# Substitutions in an antibody Fv against a Pseudoalteromonas tunicata orphan protein

The target was an orphan protein from Pseudoalteromonas tunicata: MKMKKLTIAVITSIATMATLSVNAASFEATNNSLETNLCMVAATGDTSQFYRTLRQQQREIRDVAKSVHCNGVSIAKFAKEHGATQIAKKLARFQ

The starting Fv had heavy (H:) and light (L:) chains, each numbered sequentially: VH: QVQLVQSGAEVKKTGSSVKVSCKASGYTLTNNFIHWVRQAPGQALEWMGHFDLAENKPKYNDKFKGRVTLTVDRSMSTAYMELSSLRSEDTAMYYCKTETQSGEYWGQGTMVTVSS VL: DIVMTQSPDSLAVSLGERATINCKSSQSLLEDGDPAGQLTWYQQKPGQPPKLLIYWTDIRDSGVPDRFSGSGSGTDFTLTISSLQAEDVAVYYCQNLGLRQTTFGQGTKVEIK

The two are predicted to dock like this:
Amino acid sequence: MKMKKLTIAVITSIATMATLSVNAASFEATNNSLETNLCMVAATGDTSQFYRTLRQQQREIRDVAKSVHCNGVSIAKFAKEHGATQIAKKLARFQ
Amino acid sequence: QVQLVQSGAEVKKTGSSVKVSCKASGYTLTNNFIHWVRQAPGQALEWMGHFDLAENKPKYNDKFKGRVTLTVDRSMSTAYMELSSLRSEDTAMYYCKTETQSGEYWGQGTMVTVSS
Amino acid sequence: DIVMTQSPDSLAVSLGERATINCKSSQSLLEDGDPAGQLTWYQQKPGQPPKLLIYWTDIRDSGVPDRFSGSGSGTDFTLTISSLQAEDVAVYYCQNLGLRQTTFGQGTKVEIK
């Protein structure tokens, strides 16, 4: 802990406290950052960006709806709680 | 801004192997997929496989079964595609590409010419 | 494997007219009526790598002009260029981008009539 190597996943939203690794060399963010990123984008209500993120992660919306949880609730419920009605509706079809 | 820079053109004999590199710059690839796509002259695009950086695993098009090897060197931010047992029909432009949340980026292509 | 079949193989269209390119998948890419799977459209000009036009069936990539639109579901997909411009002369490819397999259509060459 006295060594200065920190793994930090940073999520900038009103309700999240995640850190990303900022080690610029070759070190990567943790795998948990993928689901956190999906949660954050879903909560924005930006449908285009949500589908771009699904493409970047090569995730199917059916699988994401069934397996991804955000702050302990399904991603569909999380999106709904944040007013992202269109995304929530699309996700809810696969629950 | 992501830039993918590929190694230079190769001229190879049938039966040999080629290894094409794809170096990412301007951004550290972390949880992306690196795809390899080739195009024979005058022909359609053909997907060869991808490397899943998050799972650290390759996946291959069955057409190339056993001849393609995809690897990465994370410290150098470089992906590699090796194609073995080269045939004349492997003459093609070889591309790497990746998708990010900000856009899709393609390498400039590497021409591989296979002759007997 | 999923086979992507485009039609026509080539298409000649007058400037300002509509160009329509079809892509058919051998298996359904549809997830319950939403934008089908990860159906993608590319534009490729000579000597260049392909350029992403449309992803998830109907979402234009950043900077792609409004005259390009995608539609379709299940096995049948369409790329439409509502008013063909000179710079739209290219080969167009559809692609299924999926976890199990990724396949391209054979391409459609679009020319000025």
């Amino acid at each position: 802990m006295k060594m200065k190597k920190l793994t930090i996943a940073v999520i900038t939203s009103i309700a999240t406290m995640a850190t990303l690794s900022v080690n610029a060399a070759s070190f990567e963010a943790t795998n948990n950052s993928l689901e956190t990123n999906l949660c954050m984008v879903a909560a924005t209500g930006d449908t285009s960006q949500f589908y771009r993120t699904l493409r970047q992660q090569q995730r199917e919306i059916r699988d994401v709806a069934k397996s991804v949880h955000c702050n302990g609730v399904s991603i569909a419920k999380f999106a709904k709680e944040h007013g992202a009605t269109q995304i929530a509706k699309k996700l809810a079809r696969f629950q | 801004q992501v830039q993918l820079v590929q190694s230079g053109a190769e001229v190879k004999k049938t039966g040999s192997s080629v290894k094409v590199s794809c170096k990412a710059s301007g951004y550290t690839l972390t949880n992306n997929f690196i795809h390899w796509v080739r195009q024979a002259p005058g022909q359609a695009l053909e997907w060869m496989g991808h490397f899943d950086l998050a799972e650290n695993k390759p996946k291959y098009n069955d057409k190339f079964k056993g001849r393609v090897t995809l690897t990465v060197d994370r410290s150098m931010s470089t992906a590699y595609m090796e194609l073995s047992s080269l045939r004349s029909e492997d003459t093609a432009m070889y591309y790497c590409k990746t998708e990010t949340q900000s856009g899709e980026y393609w390498g400039q292509g590497t021409m591989v010419t296979v002759s007997s | 494997d999923i086979v992507m079949t485009q039609s026509p193989d080539s298409l000649a269209v007058s400037l300002g007219e509509r160009a329509t390119i079809n892509c058919k998948s051998s298996q359904s890419l549809l997830e319950d009526g939403d934008p089908a799977g990860q159906l993608t459209w590319y534009q490729q000009k000579p000597g260049q790598p392909p350029k992403l036009l449309i992803y998830w069936t109907d979402i234009r990539d950043s900077g792609v002009p409004d005259r390009f639109s995608g539609s379709g579901s299940g096995t049948d997909f369409t790329l439409t260029i509502s008013s063909l411009q000179a710079e739209d002369v290219a080969v167009y490819y559809c692609q299924n981008l999926g976890l199990r397999q990724t396949t391209f259509g054979q391409g459609t060459k679009v020319e000025i009539k």

All complexes were modelled, and the binding outcomes drawn from them were predictions rather than measurements.

(1) For H:H35Q, H:T100Q, L:P35V and L:S62Y, the model expected binding to fall below that of the starting design, the first parent. H:His35 had hydrogen-bonded to Gln58 (unprefixed residues are the target's), which H:Gln35 only grazed, and H:Asn31 lost its backbone bond to Gln56. New links from L:Tyr62 to Gln49 and from H:Glu99 to Arg52 apparently did not compensate.

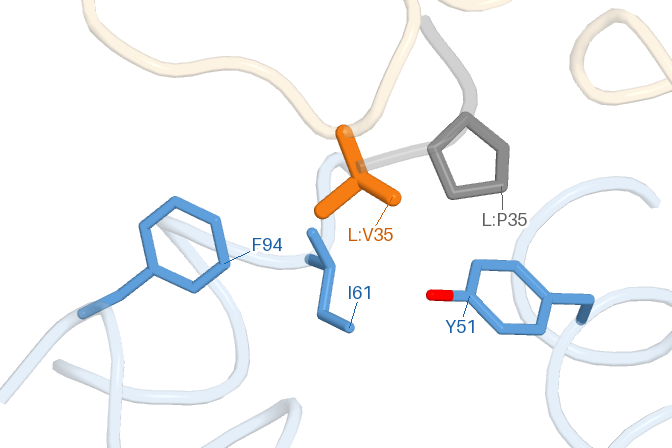
L:P35V near Tyr51, Ile61 and Phe94, with the parent overlaid on the new pose, the old side chain gray, the new orange and target residues blue. In every panel, a dashed line is a polar contact in that particular model; the discussion ignores those that don't recur across predictions.

(2) The predicted affinity conferred by H:T30Q, H:N31L, L:T40R and L:I59V trailed the parent's by far, and the complex could not be modelled reliably. L:Thr40 had hydrogen-bonded to Arg55, so an arginine there may have crowded and repelled it, although contacts with Ser33, Leu34, Ser48 and Tyr51 were also at stake.

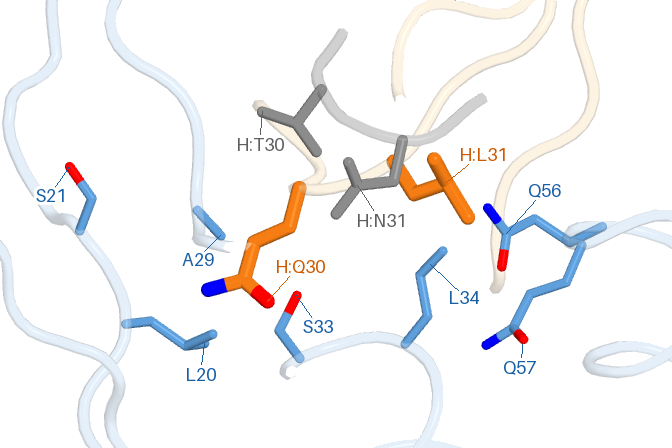
H:T30Q and H:N31L, placed on the parent's pose near Ser33, Leu34 and Gln56.

(3) Given H:H50Y, H:E99W, H:G103D and H:E104Y, computed binding dropped steeply, leaving no trustworthy pose. Both glutamates had formed salt bridges with Arg55, and bulky, uncharged aromatics probably served that charge poorly.

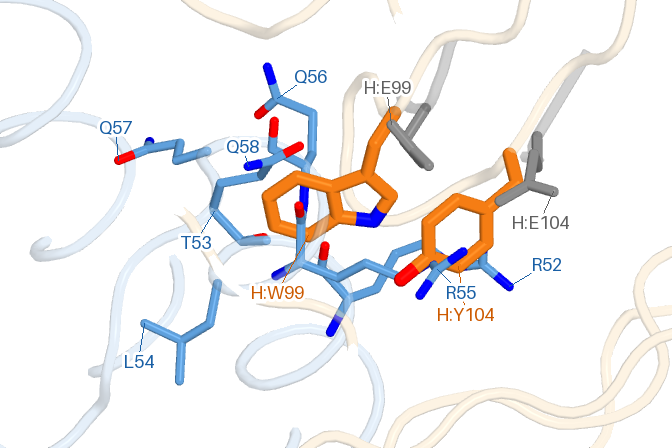
H:E99W and H:E104Y, placed on the parent's pose near Arg52, Arg55 and Gln56.

(4) Engineered into the parent, L:D61N was predicted to loosen binding greatly, and the Fv could not be placed with confidence. L:Asp61 had formed a salt bridge with Arg52. Because asparagine has nearly the same shape but no charge, this single substitution suggested that the charge pairing was essential.

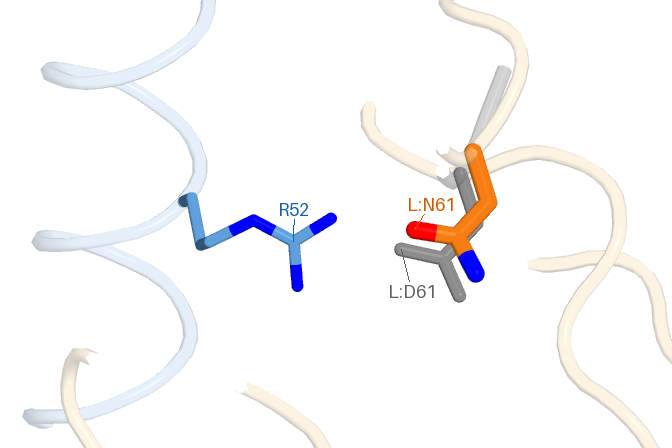
L:D61N, placed on the parent's pose beside Arg52.

(5) Judged against the parent, the variant with H:F33H, H:A54L, H:E99Q and H:Q101L had a far looser predicted hold and no dependable pose. It gave up the phenyl ring against Gln57 and Gln58, a charge paired with Arg55, and the amide that bonded to Asn37 and Thr53. These costs could not be separated.

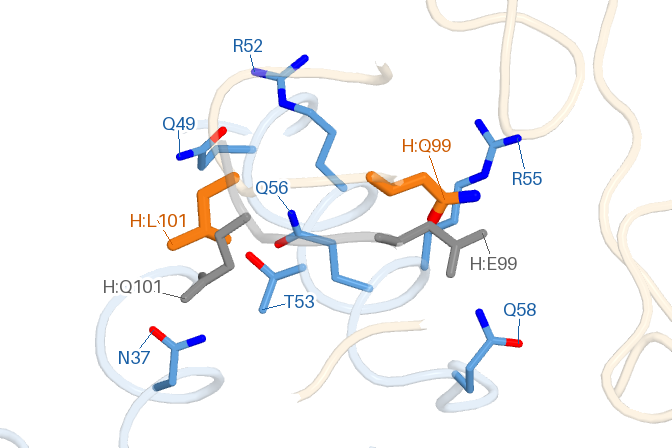
H:Q101L and H:E99Q with Asn37, Gln49, Thr53 and Arg55.

(6) Following H:F33S, modelled binding was sharply reduced. H:Phe33 had rested against Gln57 and Gln58, whereas serine offered a hydrogen bond to Gln58. Even with an added H:Glu99 bridge to Arg52, a small polar group seemed unable to replace the ring's broad surface.

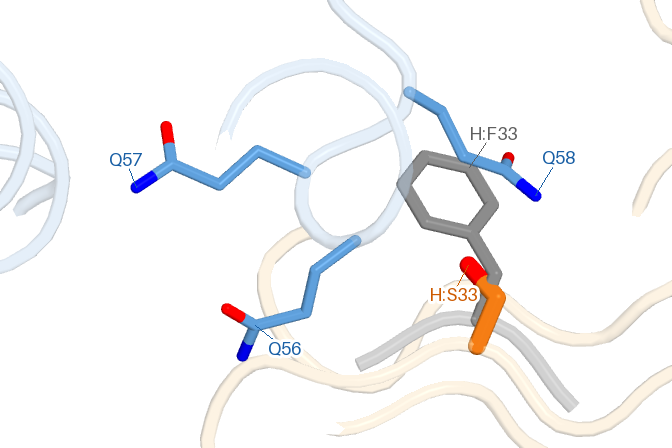
H:F33S with Gln56, Gln57 and Gln58.

(7) For H:L29M, H:T30K, H:N32L and L:W56F, the model expected binding to hold, and the parent was retained. L:Phe56 still lay against Tyr51 and Leu54 and reached Arg55, but lacked tryptophan's hydrogen bond to the Tyr51 backbone. H:Leu32 gained packing with Leu34, Gln56 and Gln57 as H:Asn31 lost contacts there, so gains and losses may have cancelled.

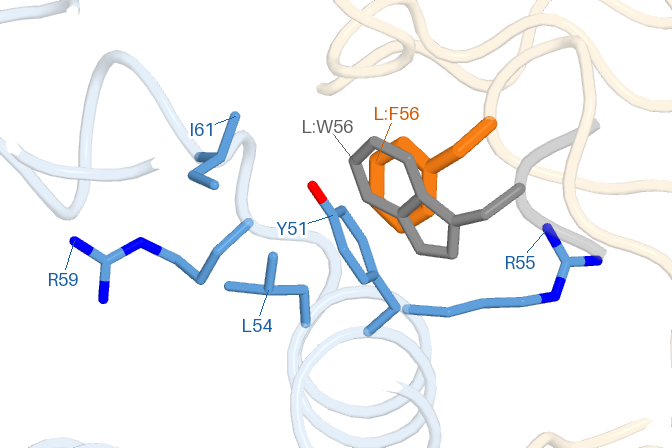
L:W56F with Tyr51, Leu54 and Arg55.

(8) The computed affinity conferred by L:L97A roughly equalled the parent's, and it was not adopted. Alanine surrendered most of leucine's contact with Arg55, while H:His35 lost its bond to Gln58 and H:Glu99 gained a bridge to Arg52. Leucine's bulk appeared dispensable here.

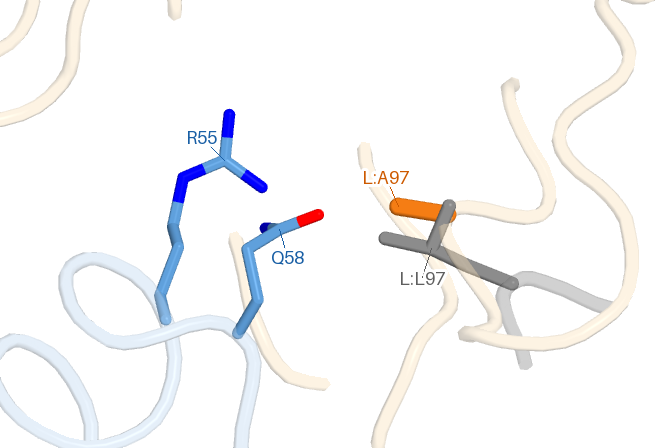
L:L97A with Arg55 and Gln58.

(9) Given L:D32G, predicted binding rose, and this variant became the parent. L:Asp32 had only brushed Phe94, whereas glycine made a backbone hydrogen bond to Arg62. Salt bridges also formed from L:Glu31 to Arg93 and from H:Glu99 to Arg52. Glycine's flexibility, or the removal of charge from an acidic loop near Glu60, may have let CDR-L1 settle closer.

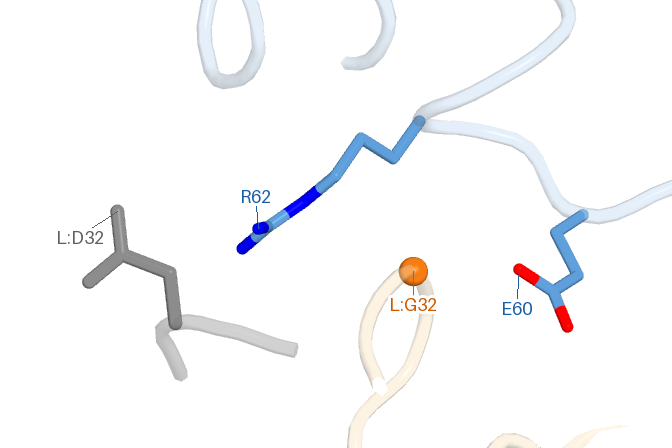
L:D32G near Glu60 and Arg62, with the parent overlaid on the new pose.

(10) Engineered into the new parent, H:E99D preserved predicted binding and was not carried forward. Aspartate kept the bridges to Arg52 and Arg55 but lost packing with Gln56, while H:Thr30 and H:Arg74 met Glu28 and Phe27, respectively. In this background, the shorter acid seemed sufficient.

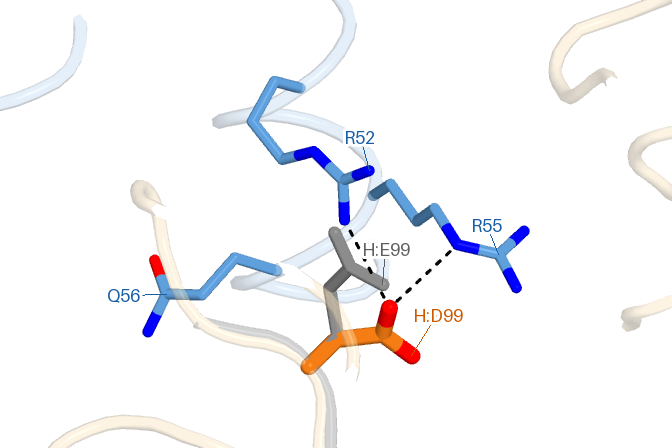
H:E99D near Arg52, Arg55 and Gln56, with the parent overlaid on the new pose.

(11) Judged against the parent, the variant with H:F33G, L:G33N, L:S62T and L:Q95Y had a far looser modelled hold. Packing against Gln57 and Gln58 vanished with the ring, the pose moved, and H:Asn31 and L:Glu31 lost contacts. Given the result of H:F33S, removal of the ring was a likely contributor.

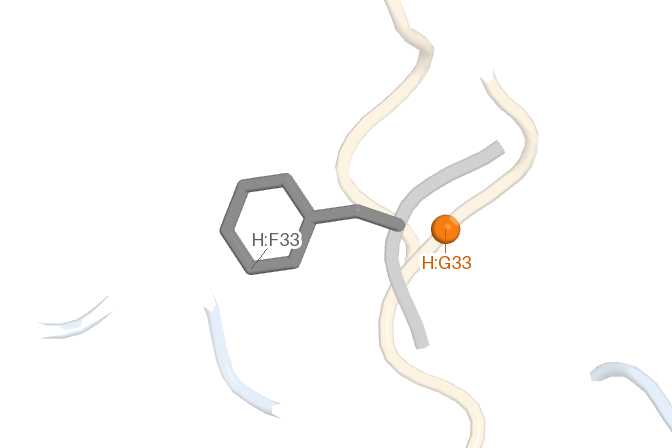
H:F33G, with the parent overlaid on the new pose and no target residue near enough to draw.

(12) Following L:Q38V, L:L97M, L:G98S and L:L99K, predicted binding was reduced. L:Gln38 had both hydrogen-bonded to and lain against Arg55; valine did neither, and L:Met97 scarcely reached it. L:Lys99 traded packing with Gln58 for a salt bridge to Asp63, and the L:Glu31 bridge to Arg93 disappeared. Thinner support around Arg55 plausibly contributed.

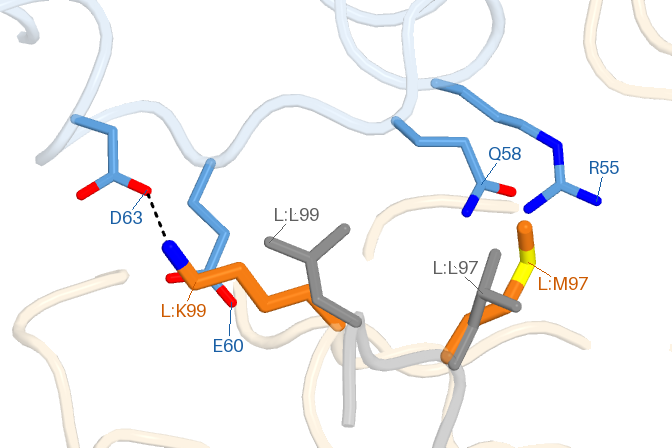
L:L99K and L:L97M with Arg55, Gln58, Glu60 and Asp63.

(13) For H:T100A, L:G33D, L:A36E and L:L97W, the model expected binding to fall heavily and gave no reliable complex. L:Ala36 had sat against Glu60, with L:Gly33 nearby, so the new acids may have been repelled. Tryptophan may also have been too large beside Arg55.

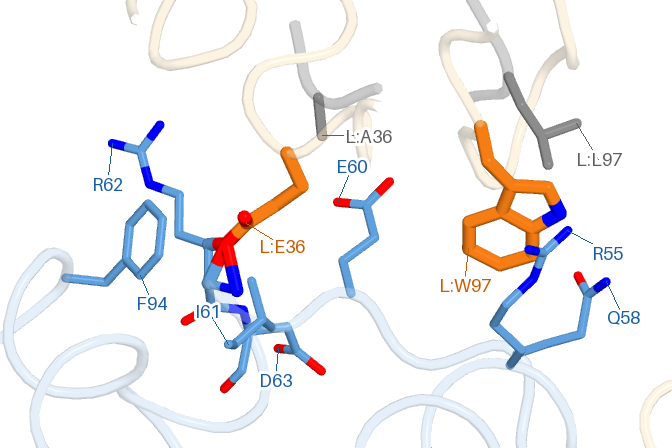
L:L97W and L:A36E with Arg55, Gln58, Glu60 and Arg62.

(14) The predicted affinity conferred by L:L97F about matched that of the parent, which stayed in place. Phenylalanine kept the contact with Arg55 and extended to Gln58, but the L:Glu31 bridge to Arg93 was lost. The ring was apparently accommodated without net benefit.

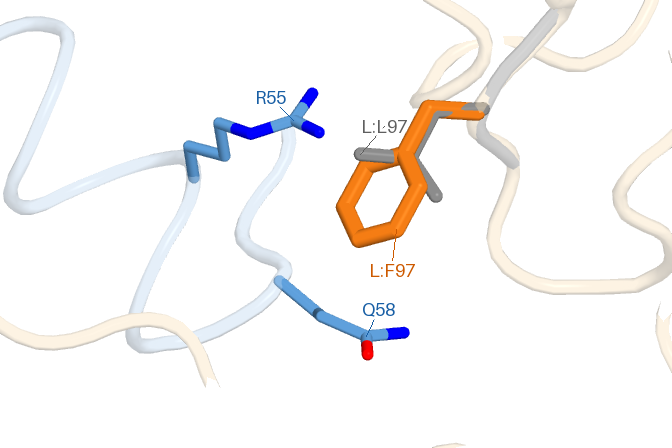
L:L97F with Arg55 and Gln58.

(15) Given L:P35E, L:A36N, L:I59F and L:L97F, computed binding rose, and all four passed into the next parent. Where L:Ile59 had met only Tyr51, phenylalanine covered Thr47, Ser48 and Tyr51. L:Asn36 left Glu60, L:Glu35 hardly reached it, and H:Glu99 lost its Arg52 bridge. Since L:L97F alone had been neutral, wider packing by L:Phe59 was a plausible source of the gain, though it was not isolated.

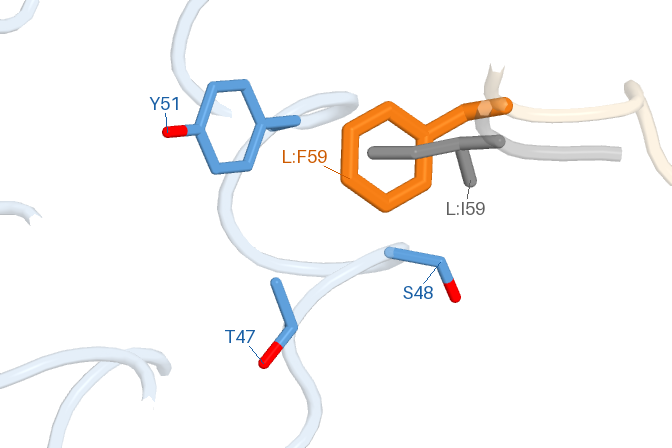
L:I59F with Thr47, Ser48 and Tyr51.

(16) Engineered into this parent, H:D52N, H:E99D, L:F97Y and L:L99Y greatly loosened predicted binding. H:Asp99 bridged to Arg52 and Arg55, and L:Tyr97 added a hydrogen bond to Gln58, while L:Tyr99 lost leucine's contact with that residue and the Fv shifted. These largely favorable-looking contacts did not explain so large a decline.

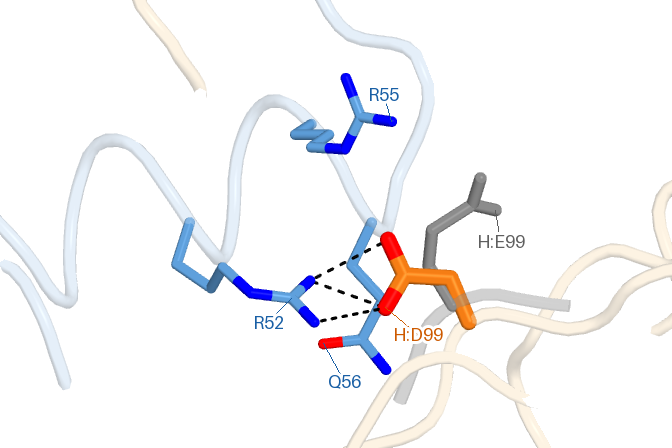
H:E99D near Arg52, Arg55 and Gln56, with the parent overlaid on the new pose.

(17) Judged against the parent, the variant with H:N32L, L:L30V, L:F59Y and L:L99F had a looser predicted hold. Both new aromatics kept their predecessors' partners, and H:Leu32 pressed against Gln56. The pose moved, pairing L:Asp34 with Arg93 but bringing L:Glu31 near Glu60, a repulsion that may have contributed.

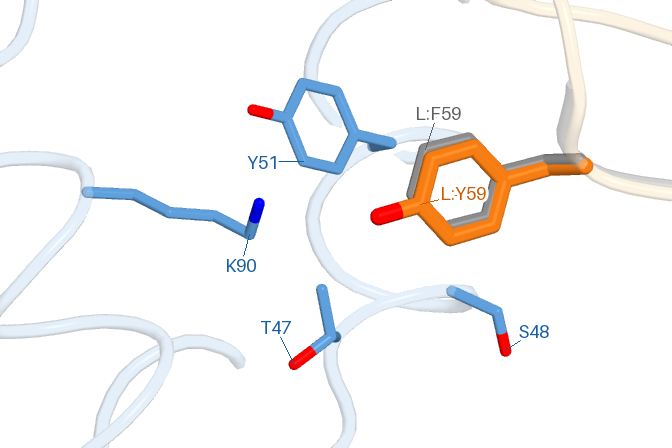
L:F59Y near Thr47, Ser48, Tyr51 and Lys90, with the parent overlaid on the new pose.

Variant 15 was the best design overall, carrying L:D32G, L:P35E, L:A36N, L:I59F and L:L97F. Its interface was modelled with confidence, and its predicted binding far exceeded that of the starting Fv.

Its sequence was: VH: QVQLVQSGAEVKKTGSSVKVSCKASGYTLTNNFIHWVRQAPGQALEWMGHFDLAENKPKYNDKFKGRVTLTVDRSMSTAYMELSSLRSEDTAMYYCKTETQSGEYWGQGTMVTVSS VL: DIVMTQSPDSLAVSLGERATINCKSSQSLLEGGDENGQLTWYQQKPGQPPKLLIYWTDFRDSGVPDRFSGSGSGTDFTLTISSLQAEDVAVYYCQNFGLRQTTFGQGTKVEIK

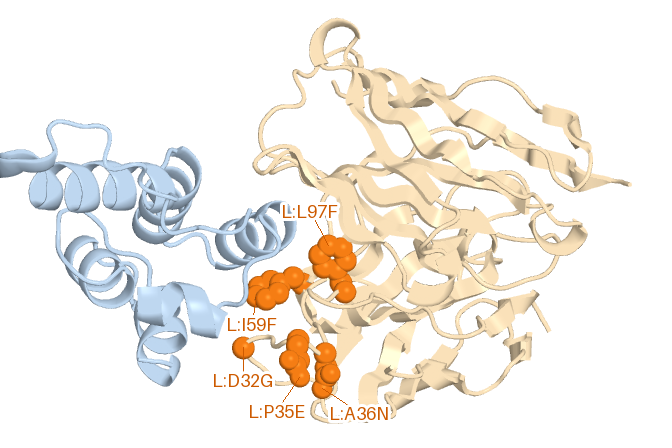
The final complex, with the target pale blue, the binder pale orange and side chains that differ from the start as orange spheres.

Taken together, the predictions favored acidic and polar partners for the target's helical arginines. Arg52 called for the charge of L:Asp61, while Arg55 was held by H:Glu104, the hydroxyls of L:Thr40 and L:Tyr42, and an acid at H:99. The Gln57–Gln58 surface favored the ring of H:Phe33, with H:His35 hydrogen-bonding alongside, and the amide of H:Gln101 engaged Asn37 and Thr53. Aromatics at L:55, L:56 and L:59 suited the surface around Tyr51, glycine was preferred to aspartate at L:32, and L:97 tolerated alanine, leucine or phenylalanine. The predictions argued most directly against neutralizing L:Asp61 or shrinking H:Phe33. Less certainly, since the substitutions came in groups, they disfavored stripping Arg55 of its partners, placing positive charge beside it, or introducing acids at L:33 and L:36 near Glu60.